Designing a nanobody against a Mycoplasmatota HU protein

A phenylalanine sits on a helix of our target, an HU family DNA-binding protein from Mycoplasmatota, with mostly polar and charged side chains around it. What should a nanobody offer such a surface?

Here is the target: MTKKELIEKITSHSGLDKGTVNQVLESAWFIIREGLIQEEKIPLGPLGSVSVKVRAEKTSHHPITKEVISVAAKRVVKFSPSKHIKEVVDF

Here is the starting nanobody: QVQLQESGGGLVQAGGSLRLSCAVSGITDHDYEVYWYRQAPGKQRELVAIINSYSMTIYADSAKGRFTISRDNTKNTVYLQMDNLKPEDTAVYYCNAFRDYDNYWGQGTQVTVSS

Predicted starting complex, target first:
């Protein structure tokens, strides 16, 4: 399913005009993205939640040279599916 | 076919201003977002500002109050106005267009702020 197809289906189902549907969705995606940048946990309704986890910086050894190397800290996006959606798709 | 070209970088003294431009070609319906990033030597690329297709904006803390992102759809161009520049703003500035889950990158423009 493309973004266009998703918008068209939401437009048909909601009965709202396509311009309004598109603007609401763009606003929602923008607000969710702002929340993720701030490392907030964002609810996705019955689907679950999204959050950002920070994988800590660590040190290790190069397998050949044996020199100490640093593995940089990384921010990763995590989706946590709800129990409900997991049960519905595993029928 | 989608191409981004940054311009407006250069050398400026601390306290000065620059306006960066990101000219977008190959997208005519203006349905794209633009991210400005910067990367100083030896550092990771960091987010500066975001503007979506409805001109909603997000700023990184380092940019708030000093930088302004805007767009002109008649010119298909996104701007980053940078005021009260500091030496720590010295970096290569990149624009990124996000559309339909694809990312398009410019080559970057150098900004150098002398004390």
């Amino acid at each position: 399913m493309t973004k266009k197809e998703l918008i068209e289906k939401i437009t048909s189902h909601s009965g709202l005009d396509k311009g309004t549907v598109n603007q609401v969705l763009e606003s929602a995606w923008f607000i969710i993205r702002e929340g993720l940048i701030q490392e907030e946990k964002i609810p996705l309704g019955p689907l679950g939640s999204v959050s950002v986890k920070v994988r800590a910086e660590k040190t290790s050894h190069h397998p050949i040279t044996k020199e100490v190397i640093s593995v940089a800290a990384k921010r990763v996006v995590k989706f946590s599916p709800s129990k409900h959606i997991k049960e519905v798709v595993d029928f | 076919q989608v191409q981004l070209q940054e311009s407006g970088g250069g050398l400026v003294q601390a306290g000065g201003s620059l306006r960066l431009s990101c000219a977008v070609s190959g997208i005519t319906d203006h349905d794209y977002e633009v991210y400005w990033y910067r990367q100083a030597p030896g550092k990771q690329r960091e987010l500066v500002a975001i503007i979506n297709s409805y001109s909603m904006t997000i700023y990184a803390d380092s940019a708030k109050g000093r930088f302004t992102i805007s767009r002109d759809n008649t010119k298909n161009t996104v701007y980053l106005q940078m005021d009260n520049l500091k030496p720590e703003d010295t970096a290569v500035y990149y624009c990124n267009a996000f559309r339909d889950y694809d990312n398009y990158w410019g080559q970057g423009t150098q900004v150098t702020v002398s004390s």

Numbering runs sequentially along each chain and follows no antibody scheme. All structures here are computed rather than measured, and each effect on binding is a prediction drawn from the modelled interface.

At the outset, the binder's CDR2 lies over that phenylalanine, target F30, while CDR1 meets target K3, E26 and R33. Each mutant is made from the best design so far, the working design, and compared with it.

1. What happens if we enlarge a CDR2 side chain with N52->W? The mutant ranks worse, so N52 stays. The asparagine rests against target F30, whereas the model cannot place the tryptophan mutant reliably. There may be too little room for so large a ring.

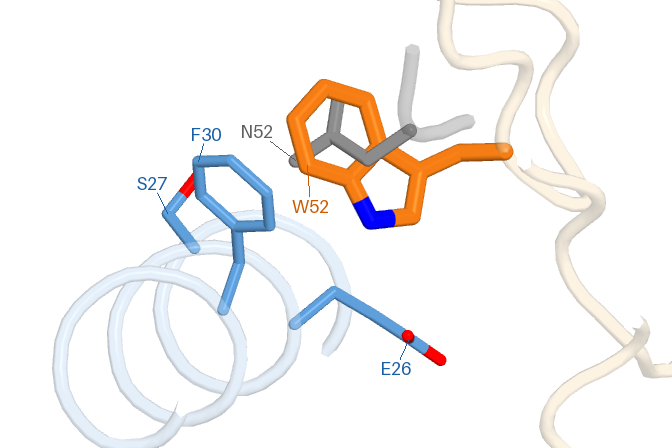
N52->W near target E26, S27 and F30, with the old side chain gray, the new one orange and target residues blue. Here and below, any dashes link polar atoms that lie close in one sampled model; a bond that most other predictions lack is treated as absent in the text.

2. Does removing one methylene in CDR1, through E33->D, matter? The replacement is predicted to strengthen binding and enters the working design. Both acids form a salt bridge with target R33 and lie near the like charge of target E26. The shorter one may balance that attraction and repulsion better, but the contacts alone do not explain the gain.

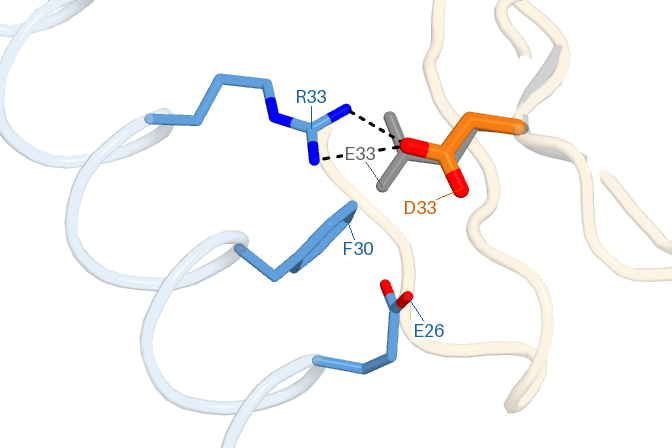
E33->D beside target E26, F30 and R33.

3. How does I58->W fare at the far end of CDR2? It scores above the working design and is carried forward. Isoleucine touches target F30 and E34, and tryptophan also reaches I37, while binder Y35 and I50 now pack against target R33. The broad ring probably covers more of the helix's nonpolar surface.

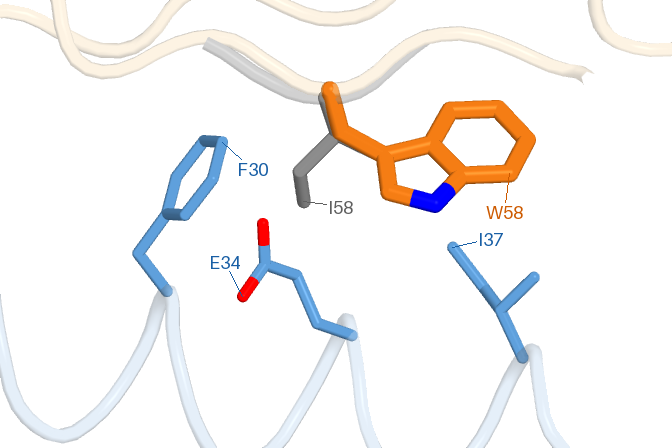
I58->W with target F30, E34 and I37.

4. And if that position turns small and polar, with W58->N? This is predicted to be very damaging, and we keep W58. Asparagine still touches target F30 and E34, even hydrogen bonding to E34, but loses I37. One polar bond seems a poor substitute for a broad hydrophobic contact.

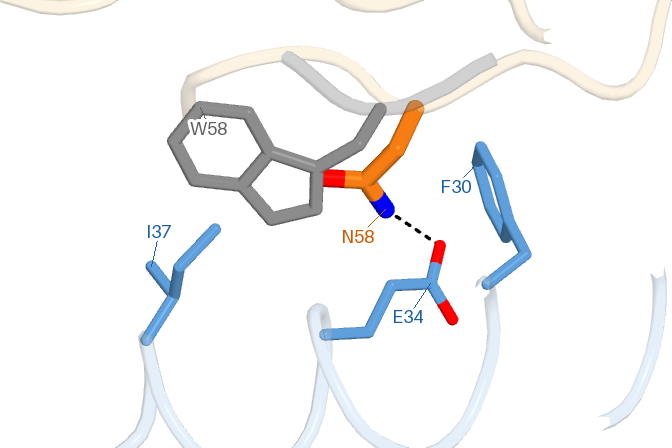
W58->N with target F30, E34 and I37.

5. What about moving a branch point in CDR2, with I50->L? The replacement is predicted to be tolerated, with no clear gain, so I50 remains. Leucine keeps the contact with target F30 and drops the one with R33. Either aliphatic shape appears to suit the phenyl ring.

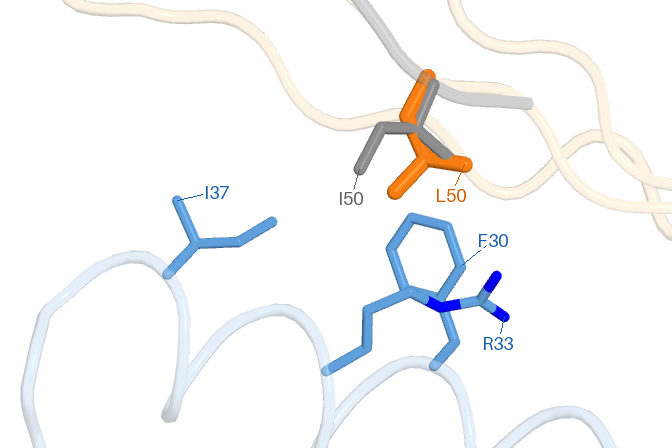
I50->L near target F30, R33 and I37.

6. What do M56->N and W58->L do together in CDR2? The mutant ranks far worse and is set aside. Methionine lies against target S27 and F30, and tryptophan against F30, E34 and I37, but their successors have no dependable placement. Less nonpolar cover for F30 is a plausible cause, though we cannot divide the blame.

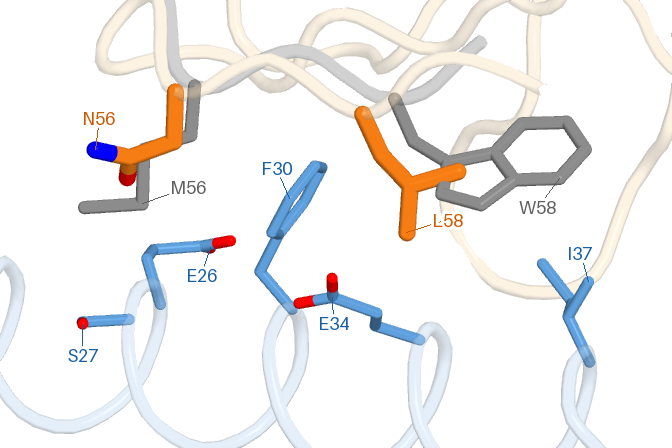
M56->N and W58->L with target E26, S27, F30, E34 and I37.

7. Suppose we pair Y35->W in CDR1 with I50->W in CDR2? The pair is predicted to weaken binding greatly, and neither is kept. In the working design, Y35 hydrogen bonds to target R33 and packs against it, while I50 touches target F30 and R33. The mutant's arrangement is uncertain, so crowding around the arginine is only a guess.

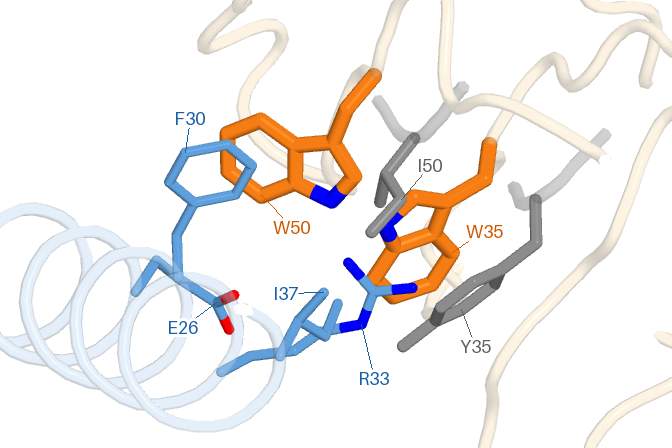
Y35->W and I50->W among target E26, F30, R33 and I37.

8. What does a proline do in CDR2, through T57->P? It scores below the working design, which retains T57. Threonine only grazes target F30 and E34, and proline grazes F30 alone, yet binder I50 loses its contact with F30. Proline restricts the backbone and lacks an amide hydrogen, so it may shift its neighbours.

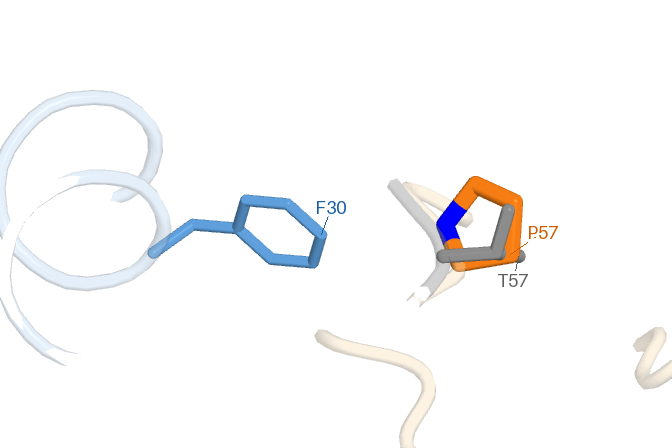
T57->P beside target F30.

9. How do Y54->H and W58->V, both in CDR2, work out? Together they rank far worse and are dropped. Tyrosine hydrogen bonds to target N22 and lies along N22, Q23 and E26, while tryptophan covers target F30, E34 and I37. The mutant yields no trustworthy contacts. Mutant 4 makes the loss of tryptophan a suspect, but this pair cannot establish that.

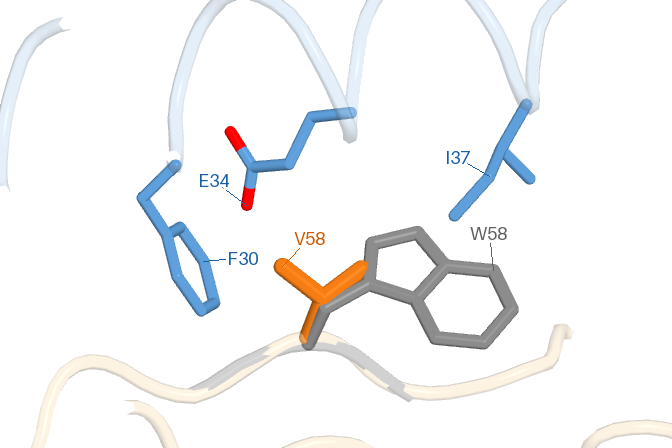
W58->V laid onto the earlier design's pose, with target F30, E34 and I37.

10. What follows from D31->E in CDR1 together with D100->Y in CDR3? The combination is predicted to be damaging, so both aspartates stay. D31 forms a salt bridge with target K3, close to the like charge of E26, whereas glutamate finds no lasting partner. Position 100 goes from no stable contact to brushing K3. The lost bridge could be responsible, though neither replacement is tested alone.

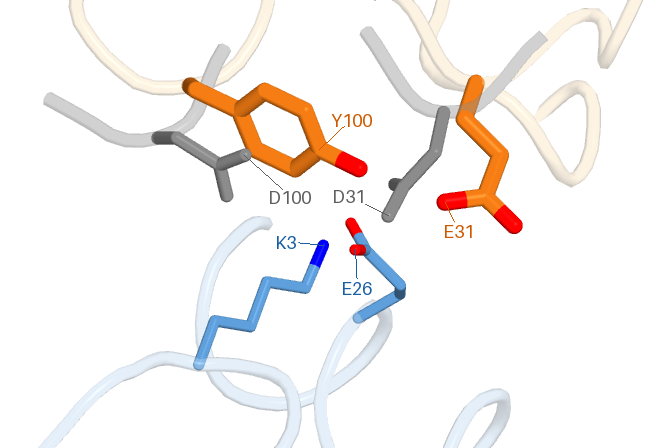
D31->E and D100->Y with target K3 and E26.

11. Does M56->T, by itself in CDR2, change anything? The mutant ranks worse, and M56 is retained. Threonine still touches target F30 but no longer S27. Methionine's long, flexible chain is probably better at spanning these adjacent turns of the helix.

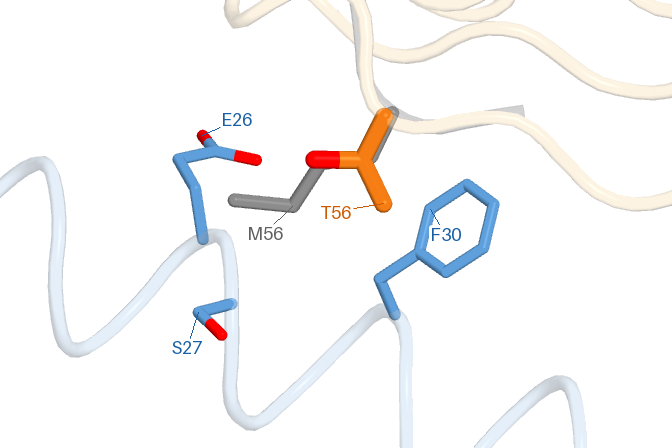
M56->T near target E26, S27 and F30.

12. What does Y54->H do on its own? It ranks about level, leaving the working design unchanged. Histidine keeps target Q23 and E26 but gives up N22. Elsewhere, binder S53 gains a hydrogen bond to target E26 and binder Y101 one to the backbone of target M1, while binder I50 leaves F30. These shifts may cancel, and the result points to W58->V as the likelier problem in mutant 9.

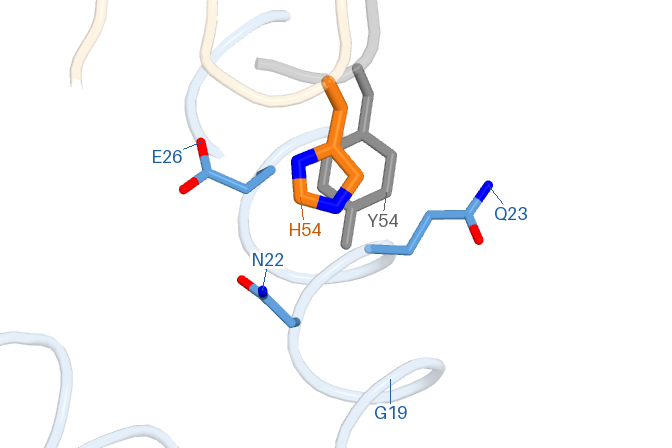
Y54->H with target G19, N22, Q23 and E26.

13. And Y35->W alone, in CDR1? This mutant scores far below the working design, so Y35 stays. Tyrosine both packs against target R33 and hydrogen bonds to it; with tryptophan, the model settles on no reliable arrangement. The bulkier ring, lacking a hydroxyl, presumably cannot do both jobs. This replacement could suffice to explain mutant 7.

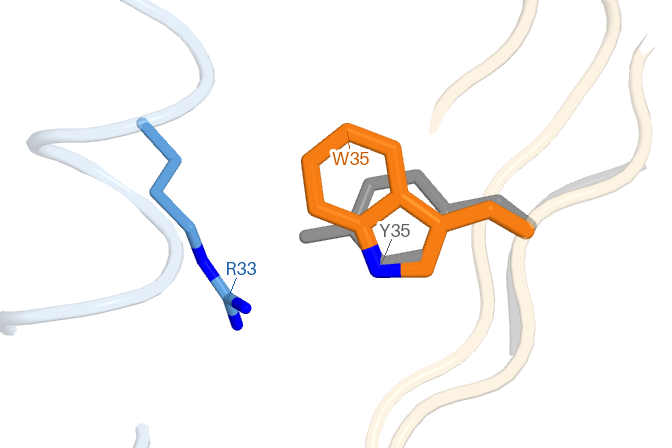
Y35->W beside target R33.

14. What if CDR2 gains a positive charge through Y54->K? The replacement is predicted to be tolerated, without an advantage, and is not adopted. Lysine loses target N22 and Q23 and packs against E26 with no salt bridge. Binder S53 hydrogen bonds to E26, M56 packs against it, and D100 bonds to the backbone of target K3, while I50 again leaves F30. The tyrosine's bond to N22 looks dispensable.

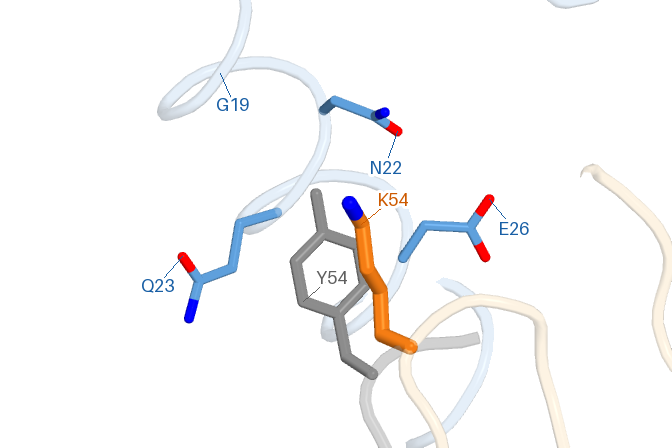
Y54->K with target G19, N22, Q23 and E26.

15. What comes of combining I50->L with Y54->T in CDR2? The pair is predicted to be advantageous, and both join the working design. Leucine here touches target F30 and R33, as isoleucine does, and threonine keeps only target E26. Binder D31 adds packing against target K3, while binder S53 and D100 gain hydrogen bonds to E26 and the K3 backbone, respectively. Since I50->L alone is neutral, the gain probably comes from threonine or the pairing. Those hydrogen bonds cannot be the whole reason, as mutant 14 has them too.

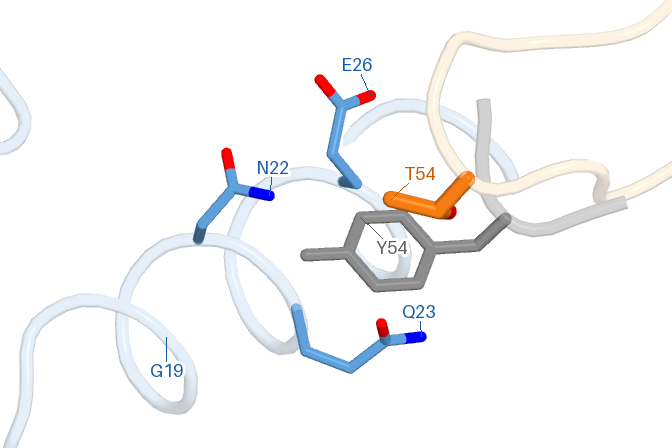
Y54->T with target G19, N22, Q23 and E26.

16. How does CDR3 respond to D100->Q? Binding is predicted to weaken, and we keep D100. Aspartate now rests against target T2 and hydrogen bonds to the backbone of K3. Glutamine holds neither contact, and binder D31 stops packing against K3. A short, negative side chain may be the better partner for a backbone amide at the start of a helix.

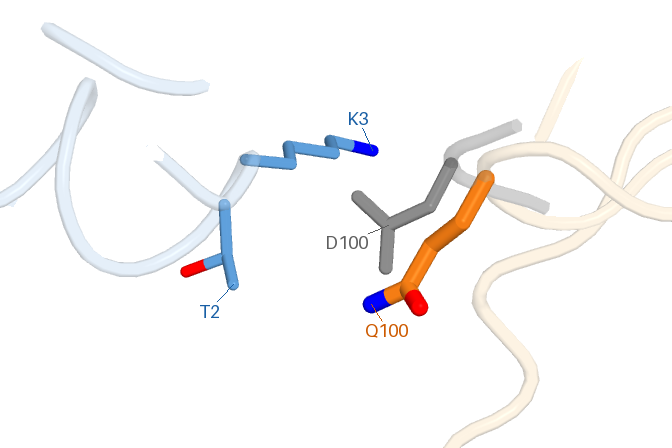
D100->Q near target T2 and K3.

17. What if two starting residues return to CDR2, through T54->Y and W58->I? The mutant ranks far worse and is discarded. Tyrosine regains target Q23 and its hydrogen bond to N22, and isoleucine touches the same target F30, E34 and I37 as tryptophan. However, binder D31 loses its packing against target K3, as do binder Y35 and L50 against R33. The pair may alter how the whole nanobody sits, and we cannot separate their effects.

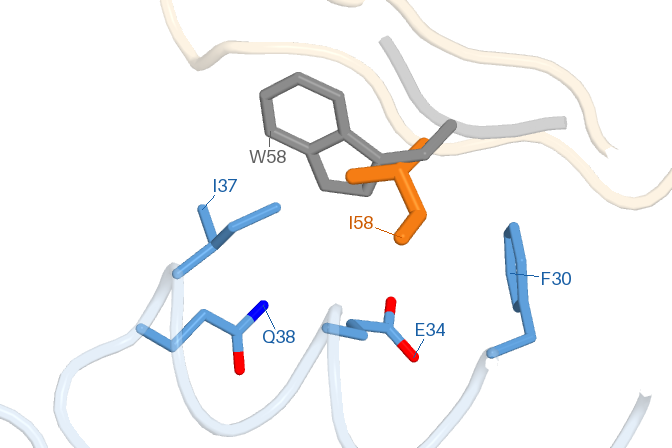
W58->I with target F30, E34, I37 and Q38.

18. What is the effect of removing a CDR1 charge with D33->N? It is predicted to be severely damaging, so D33 remains. Aspartate forms a salt bridge with target R33 despite the nearby target E26, and the asparagine mutant cannot be positioned with confidence. The two side chains are similar in size, so attraction to the arginine likely outweighs repulsion from the glutamate.

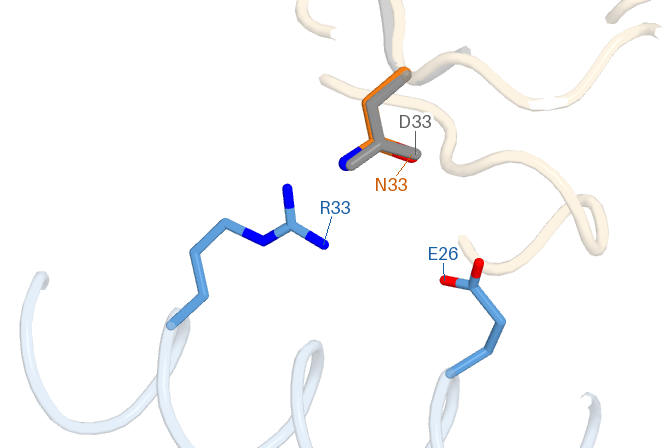
D33->N laid onto the earlier design's pose, with target E26 and R33.

The best design overall is mutant 15, carrying E33->D, I50->L, Y54->T and I58->W. It ranks far better than the start, and its interface is predicted with moderate confidence.

Its sequence is: QVQLQESGGGLVQAGGSLRLSCAVSGITDHDYDVYWYRQAPGKQRELVALINSTSMTWYADSAKGRFTISRDNTKNTVYLQMDNLKPEDTAVYYCNAFRDYDNYWGQGTQVTVSS

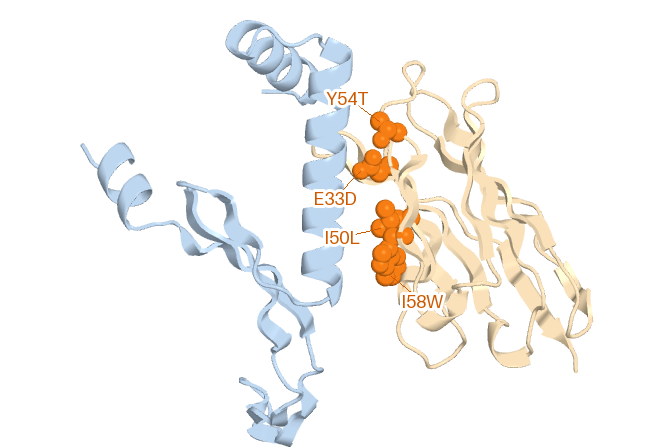
The whole final complex, with the target pale blue, the binder pale orange and side chains that differ from the start as orange spheres.

So what does this target want from a binder? Around target F30, the predictions favor nonpolar cover: tryptophan at binder position 58 reaching to target I37, a long methionine at 56, and leucine or isoleucine at 50, alongside a compact N52. For target R33, they favor a short acid at binder position 33 and tyrosine at 35. At the target's N-terminal end, they favor keeping binder D31 and D100 beside K3. Binder position 54 is more permissive, with threonine preferred in the company of L50 and the neighbouring S53 hydrogen bonding to target E26. In the binder, the predictions argue against tryptophan at 35 or 52, proline at 57, smaller side chains at 56 or 58, and neutral amides in place of the acids at 33 and 100.